The target is a CheW-like domain-containing protein from Sulfoacidibacillus.

Target sequence: MKVVIYRVGQNQYATPVESIQSIERMLPIRPVPGAAAHVLGVANLRGSVIAVSDLRKVLNVEEQAFTPESRLLISNGNGYVVDEALDIADCADDAWEHVGEQKVWQRGDQLIVWEDLQA

Starting nanobody, numbered sequentially along the chain: QVQLVESGGGLVQPGGSLRLSCAASGFAGEFYYMTWVRQAPGKGPEWIATIDVDGDKEYADSTKGRFTISRDNAKNTLYLQMTSLKPEDTALYYCARSLGLGEYFPYVVYRGPGTQVTVSS

Predicted starting complex, target first:
Amino acid sequence: MKVVIYRVGQNQYATPVESIQSIERMLPIRPVPGAAAHVLGVANLRGSVIAVSDLRKVLNVEEQAFTPESRLLISNGNGYVVDEALDIADCADDAWEHVGEQKVWQRGDQLIVWEDLQA
Amino acid sequence: QVQLVESGGGLVQPGGSLRLSCAASGFAGEFYYMTWVRQAPGKGPEWIATIDVDGDKEYADSTKGRFTISRDNAKNTLYLQMTSLKPEDTALYYCARSLGLGEYFPYVVYRGPGTQVTVSS
Repeated sequence: MKVVIYRVGQNQYATPVESIQSIERMLPIRPVPGAAAHVLGVANLRGSVIAVSDLRKVLNVEEQAFTPESRLLISNGNGYVVDEALDIADCADDAWEHVGEQKVWQRGDQLIVWEDLQA
Repeated sequence: QVQLVESGGGLVQPGGSLRLSCAASGFAGEFYYMTWVRQAPGKGPEWIATIDVDGDKEYADSTKGRFTISRDNAKNTLYLQMTSLKPEDTALYYCARSLGLGEYFPYVVYRGPGTQVTVSS
């Protein structure tokens, strides 16, 4: 299967390409009072209002400032902030090993964690 | 499975025109970004143009003003109208589904086998 590989903090994650509508540059985000802690707010993606979540907070990774490498993964009409979008790769279905409650793929000397953003 | 099939290539004289088509099949939804890319012999791939589902477009500087990208979402078909063709436009032209606009070339997800365009007198 094809996966998008991205970085959140110091870790690499993979999500099926079929779950990703697009990878966008950071958009202006308007905070929404009373939203869940991981929700940064809303953004306008080409005329559509989307909720934007901070994947660093969702994954309990130390928060850091956005950089020019920061990206939004668009999935199911929602945006997810990642620190870098790295690659699109082919991954064999049997390459994933269970380590505790996570699925992981050893890609060379890098460990990639399966992340299903939303069904 | 997703299939992309290009057509409309051929031999054309300098200053001539061609219209390329790309038929997409095997996908139940819409591709958000569709892209034309070309590759000349012995060179790396070169991004030409990207169009989103709403018809917003970006072009590479090398082809801006001479090439027009368009799409027909009802037919799942992408087009490239090429005019004022030059010998340096000679390449294999292929369409692709991309996850982002042109500068995201490594984010090509699916591509077709391509159609050859040869510009020669």

All structures and outcomes here are computed predictions, and none has been confirmed by experiment.

## R97A

What's the likely effect of R97A, in the binder's CDR3? Likely a large loss in binding. R97 hydrogen bonds to the backbone of target I20, which an alanine side chain cannot do, and the variant cannot be placed reliably on the target. That leaves the cause uncertain, and the starting nanobody remains the working design.

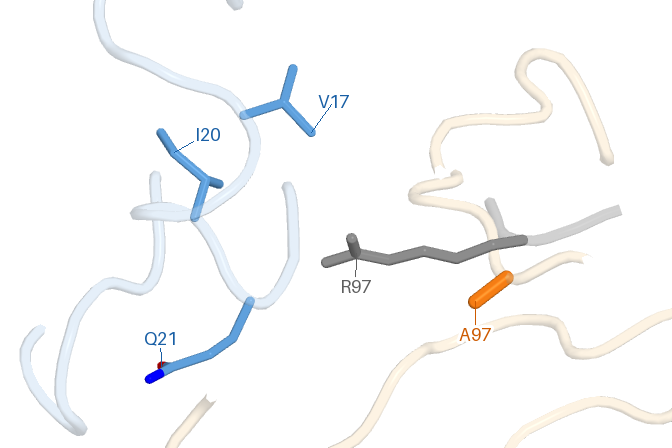
R97A near target V17, I20 and Q21, with the old side chain gray, the new one orange and target residues blue. The close-ups each come from a single predicted structure, whose polar contacts are dashed; the text goes by what most predictions agree on, which may be fewer bonds.

## Y107M

Does the CDR3 variant Y107M enhance binding? No, predicted binding is about the same, so Y107 stays. The tyrosine lies against target I23 and I88 and hydrogen bonds to the backbone of A85. Methionine gives up that bond but runs along the target strand from A85 to I88, while binder Y33 gains a hydrogen bond to target R46, which may compensate.

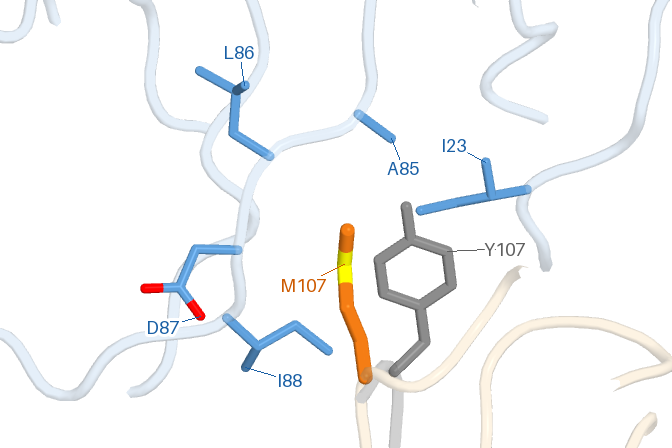
Y107M beside target I23, A85, L86, D87 and I88.

## Y104G

How does Y104G, in CDR3, affect recognition of the target? Predicted recognition looks essentially the same, and the swap is left out. Y104 touches and hydrogen bonds to target R25 and R71, whereas glycine makes no lasting contact. A new salt bridge from binder E58 to target R25 could offset the loss, or the tyrosine may contribute little.

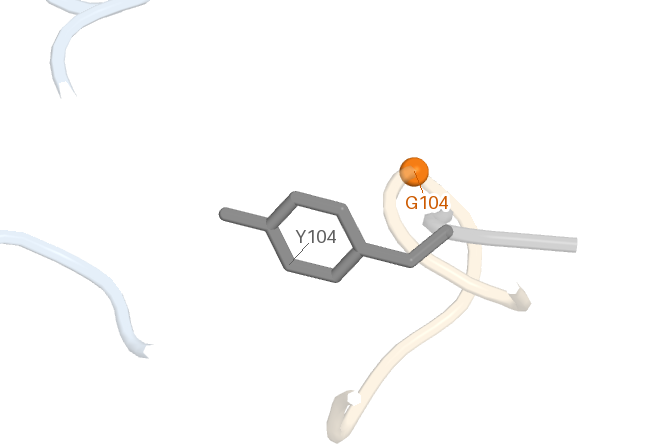
Y104G, with the old binder laid onto the new pose and no target residue close enough to draw.

## Y104L

Does Y104L make the nanobody bind better? No, computed binding stays about the same, and the working design is unchanged. Leucine also lets go of target R25 and R71, with nothing gained elsewhere, suggesting that the tyrosine's contacts are dispensable.

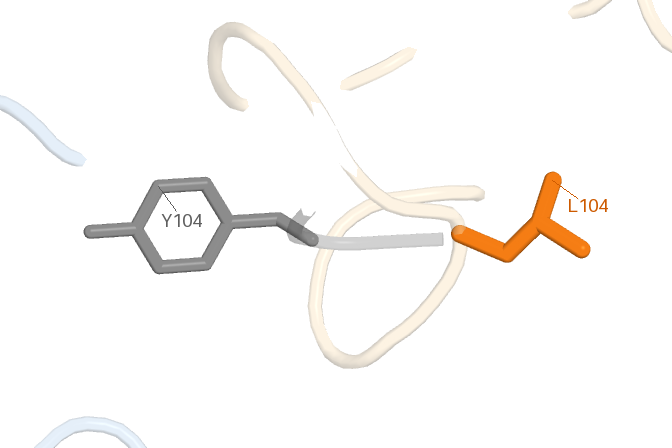
Y104L, with the old binder overlaid on the new pose and no target residue in range.

## L101Y

What's the likely effect of L101Y, in CDR3? Likely a gain in binding, and this variant becomes the working design. Leucine has no stable contact, while tyrosine grazes target R25. An aromatic ring can suit arginine's flat, charged group, though so light a touch is a thin explanation. Hydrogen bonds from binder R97 to target I20 and binder Y104 to target R25 disappear, so neither seems essential.

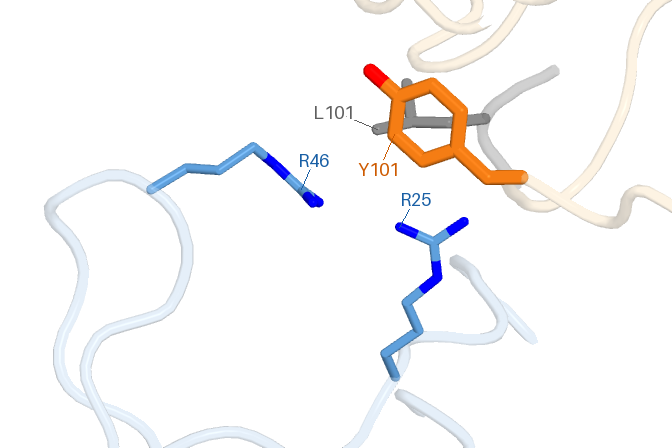
L101Y with target R25 and R46.

## Y33V and D54W

Does pairing Y33V in CDR1 with D54W in CDR2 enhance binding? No, it reduces predicted binding, and neither is kept. Y33 rests against target E24 and hydrogen bonds to it, but valine only skims Q21 and S22. Binder D54 brushes target R46, whereas tryptophan settles against L45, S48 and I50.

The pose shifts: binder Y32 moves toward target E18, and binder D52 forms a salt bridge with target R46. Losing the tyrosine's hydroxyl may matter, but the swaps cannot be judged separately.

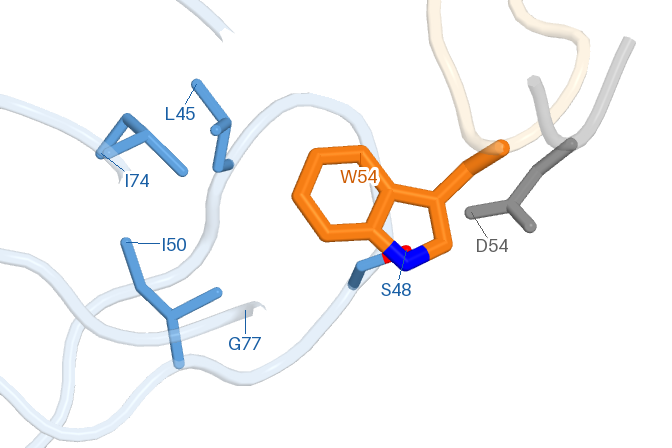
D54W near target L45, S48, I50, I74 and G77, with the old binder laid onto the new pose.

## Y107M alongside Y101

With Y101 in place, how does Y107M affect recognition? Predicted recognition suffers, so Y107 stays. Here the tyrosine covers target I23, A85 and I88, while methionine reaches only I23. The strand contacts it made earlier are absent, which may be why the same swap now carries a cost.

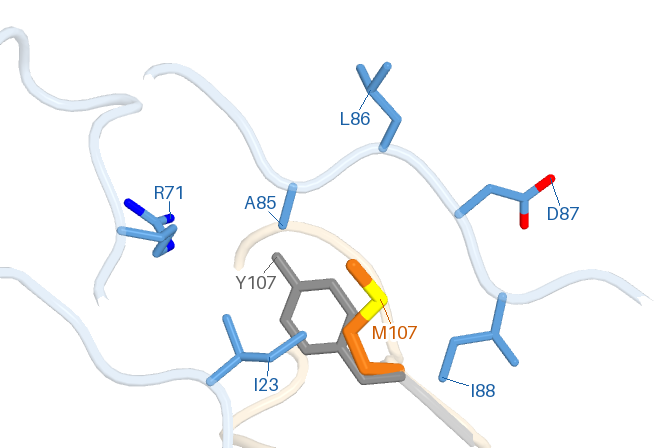
Y107M among target I23, R71 and A85 to I88.

## Y32H and Y104P

Do Y32H in CDR1 and Y104P in CDR3 make the nanobody bind better? Yes, predicted binding goes up, and both join the working design. Histidine keeps a hydrogen bond to target R46 without leaning on it as tyrosine did. Binder Y104 has no stable contact by now, and proline just reaches target R71.

Next door, binder F105 comes to rest on target L86 and D87. Proline may stiffen the loop in a useful shape, though either swap could be responsible.

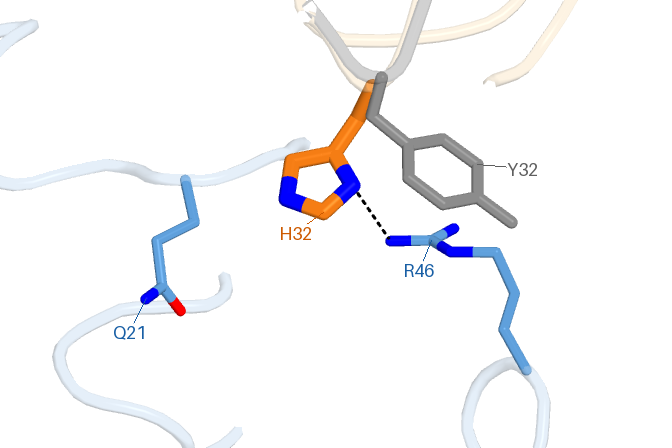
Y32H with target Q21 and R46.

## V109W

What's the likely effect of V109W, in CDR3? Likely a large loss in binding, so V109 stays. Valine sits against V17 in a target helix, and tryptophan extends to K2 and E18 as well. However, binder L99 loses target S22, and binder F105 leaves target L86 and D87. The bulky ring may be levering the loop out of place.

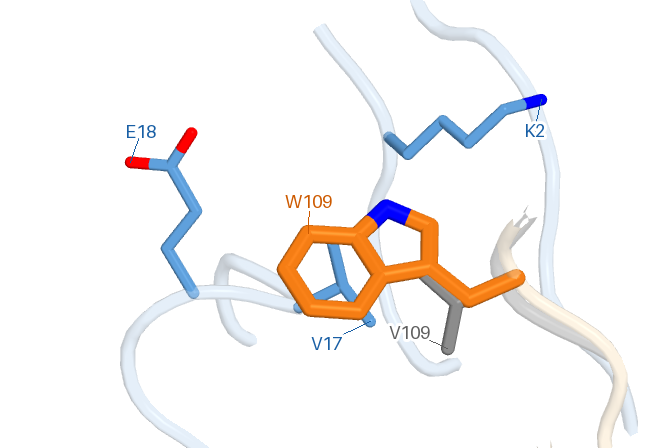
V109W beside target K2, V17 and E18.

## F105L

Does the CDR3 variant F105L enhance binding? No, it reduces modelled binding and is set aside. Phenylalanine lies across target L86 and D87, while leucine finds no steady partner, perhaps because this strand needs a broad, flat ring. Other contacts rearrange: for example, binder D52 gains a salt bridge to target R46 as binder E58 loses its bridge to target R25.

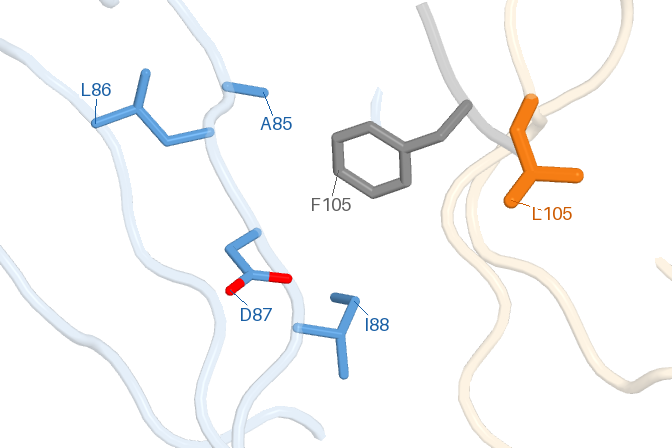
F105L beside target A85, L86, D87 and I88.

## L99W

How does L99W, in CDR3, affect recognition? Predicted recognition suffers badly, so L99 stays. Leucine nestles among target S22, I23 and I88, its backbone hydrogen bonded to that of I23. Tryptophan keeps all this, reaches target V17 and I20, and bonds to the I20 backbone. Yet binder F105 loses target L86 and D87, suggesting that the extra bulk fits only at the loop's expense.

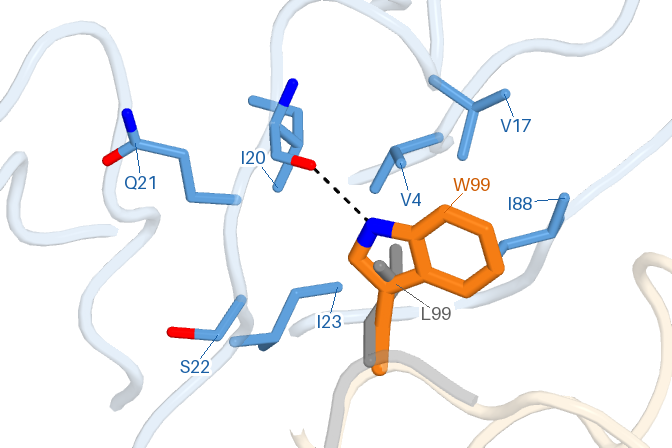
L99W among target V4, V17, I20 to I23, and I88.

## H32Y and Y107L

Do H32Y and Y107L together make the nanobody bind better? No, it is predicted to bind worse, and both are dropped. In CDR1, tyrosine trades histidine's hydrogen bond to target R46 for side-by-side contact. In CDR3, Y107 meets target I23 and A85 and hydrogen bonds to R71, whereas leucine only grazes I23 and I88. Either change could contribute.

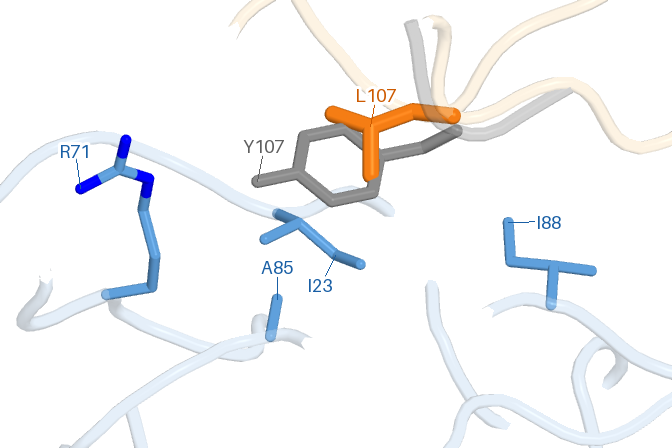
Y107L with target I23, R71, A85 and I88.

## L99F

What's the likely effect of L99F? Likely a loss in binding, so leucine is retained. Phenylalanine preserves leucine's contacts, including the backbone bond to target I23, and adds V4, V17, I20 and Q21. Meanwhile binder F105 slips off target L86. As with tryptophan, a larger side chain touches more of the target but seems to unsettle the rest of CDR3.

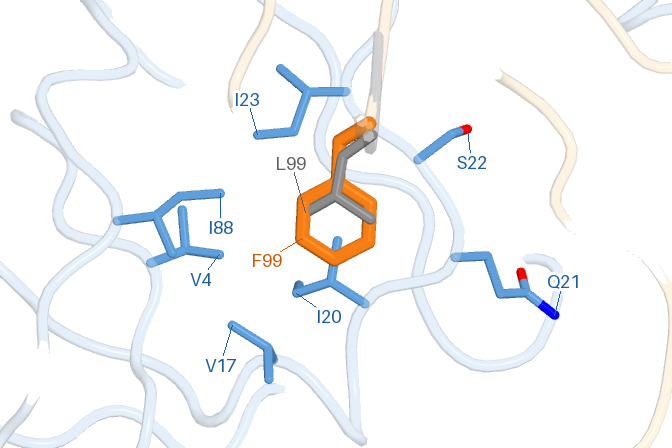
L99F among target V4, V17, I20 to I23, and I88.

## Y107V

Does the Y107V variant enhance binding? No, it sharply reduces predicted binding and is not kept. Valine touches target I23 and I88 but lacks tyrosine's contact with A85 and hydrogen bond to R71. Binder L99 also loses target S22, and binder F105 loses target L86 and D87, so the tyrosine may help seat the whole loop.

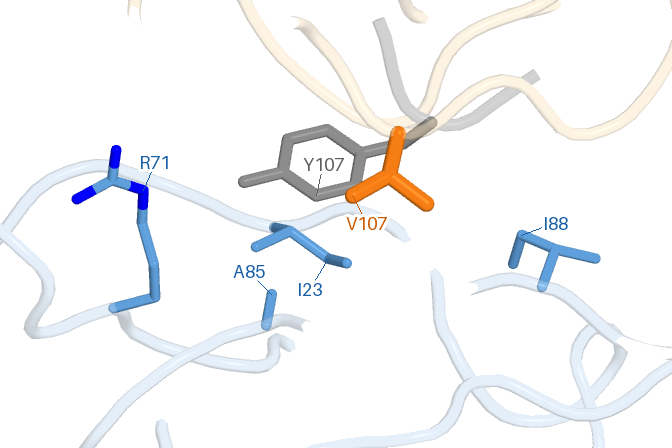
Y107V with target I23, R71, A85 and I88.

## Y33W and L99Y

How do Y33W and L99Y together affect recognition? Predicted recognition suffers greatly, and neither is adopted. Binder Y33 lies on target S22 and E24 and hydrogen bonds to E24 and R46, while binder L99 holds the same strand at S22 and I23. Enlarging both may crowd that strand, but no trustworthy pose emerges to show it.

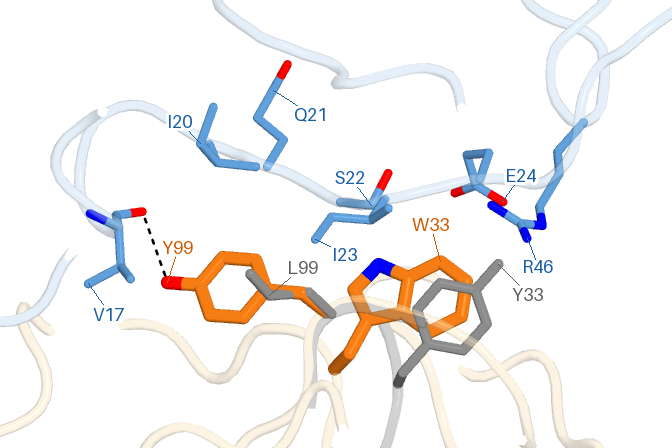
L99Y and Y33W with target V17, I20 to E24, and R46.

## G100I

Does G100I, in CDR3, make the nanobody bind better? No, it is expected to bind worse, so G100 stays. Isoleucine presses on target I23, which glycine only brushes, and some new contacts form elsewhere. However, binder E58, L99 and F105 lose target R25, S22 and L86, respectively. Glycine's small size or backbone freedom may help its neighbours fit.

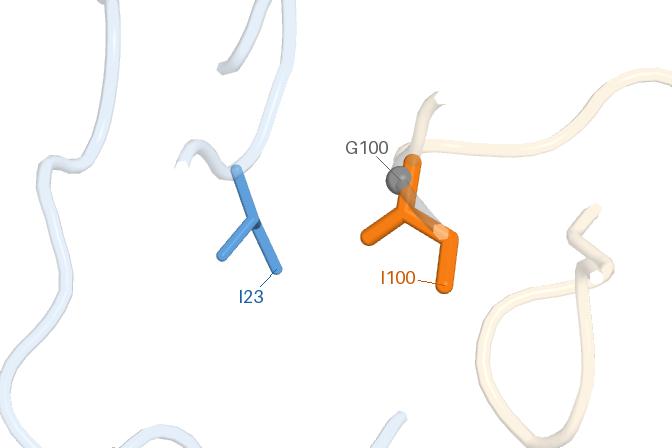
G100I beside target I23.

## Y107L

What's the likely effect of Y107L by itself? Likely a loss in binding, leaving the working design as it is. Leucine keeps target I23 but gives up A85 and the hydrogen bond to R71, and binder L99 loses target S22. The swap is thus costly even without H32Y, plausibly because leucine lacks tyrosine's reach and hydroxyl.

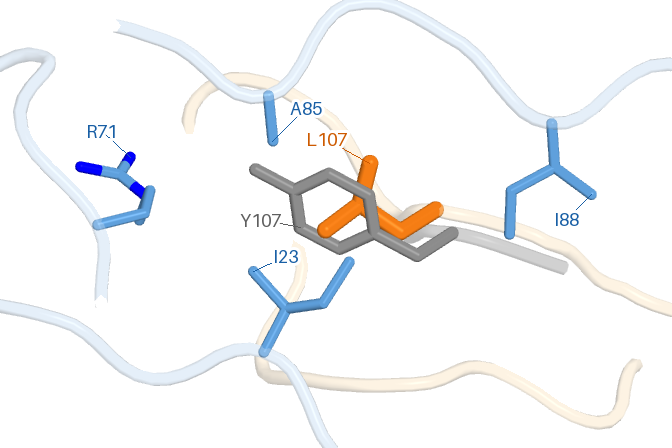
Y107L beside target I23, R71, A85 and I88.

## G29I

Does the CDR1 variant G29I enhance binding? Yes, it enhances predicted binding and enters the working design. Neither glycine nor isoleucine makes lasting contact with the target. Binder D54 settles against target R46, while binder H32 loses its hydrogen bond to that arginine. These contacts do not clearly explain the gain, which may come from a change in loop shape.

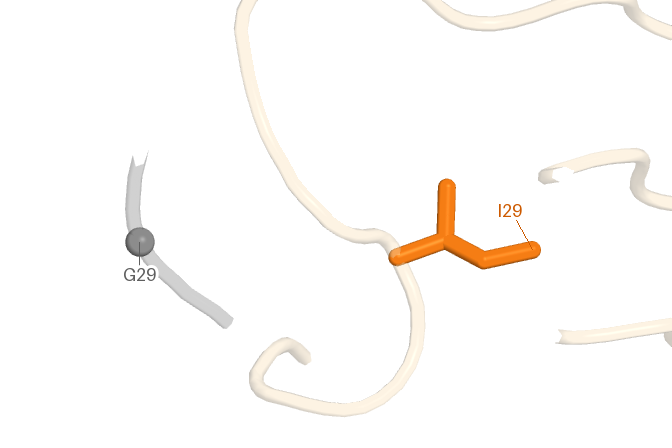
G29I, with the old binder laid onto the new pose and no target residue close enough to draw.

## What the target wants

The best design overall carries G29I, Y32H, L101Y and Y104P. It is predicted to bind far better than the start, with a confidently modelled interface.

Its sequence: QVQLVESGGGLVQPGGSLRLSCAASGFAIEFHYMTWVRQAPGKGPEWIATIDVDGDKEYADSTKGRFTISRDNAKNTLYLQMTSLKPEDTALYYCARSLGYGEPFPYVVYRGPGTQVTVSS

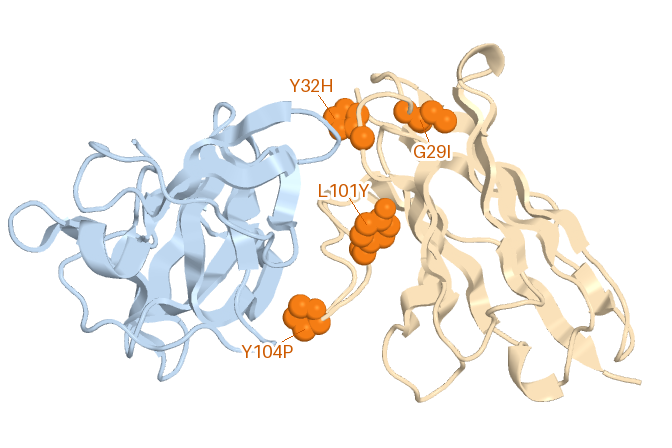
The whole final complex, with the target pale blue, the binder pale orange and side chains that differ from the start as orange spheres.

The predictions favor a CDR3 fitted closely to the target strands around I23 and A85 to I88. In the binder, that means leucine at 99, bonded backbone to backbone with target I23, and glycine at 100. They also favor phenylalanine at 105 over target L86 and D87, tyrosine at 107 reaching target I23, A85 and R71, and a compact valine at 109 against target V17. Binder R97 is preferred to alanine, though its role is unclear.

On the target's polar side, the favored design has binder Y33 hydrogen bonding to target E24 and R46, with binder V53 and D54 also against R46. Target R25 is met by the binder's acidic E58 and E103 and aromatic Y101. Binder position 104 does not seem to need tyrosine, H32 and P104 are supported only as a pair, and I29 appears to help indirectly.

The predictions argue against more bulk at binder positions 99, 100 and 109, and against replacing the rings at 105 and 107 with aliphatic side chains. Extra contacts at one position tend not to pay when the rest of the loop loses its hold.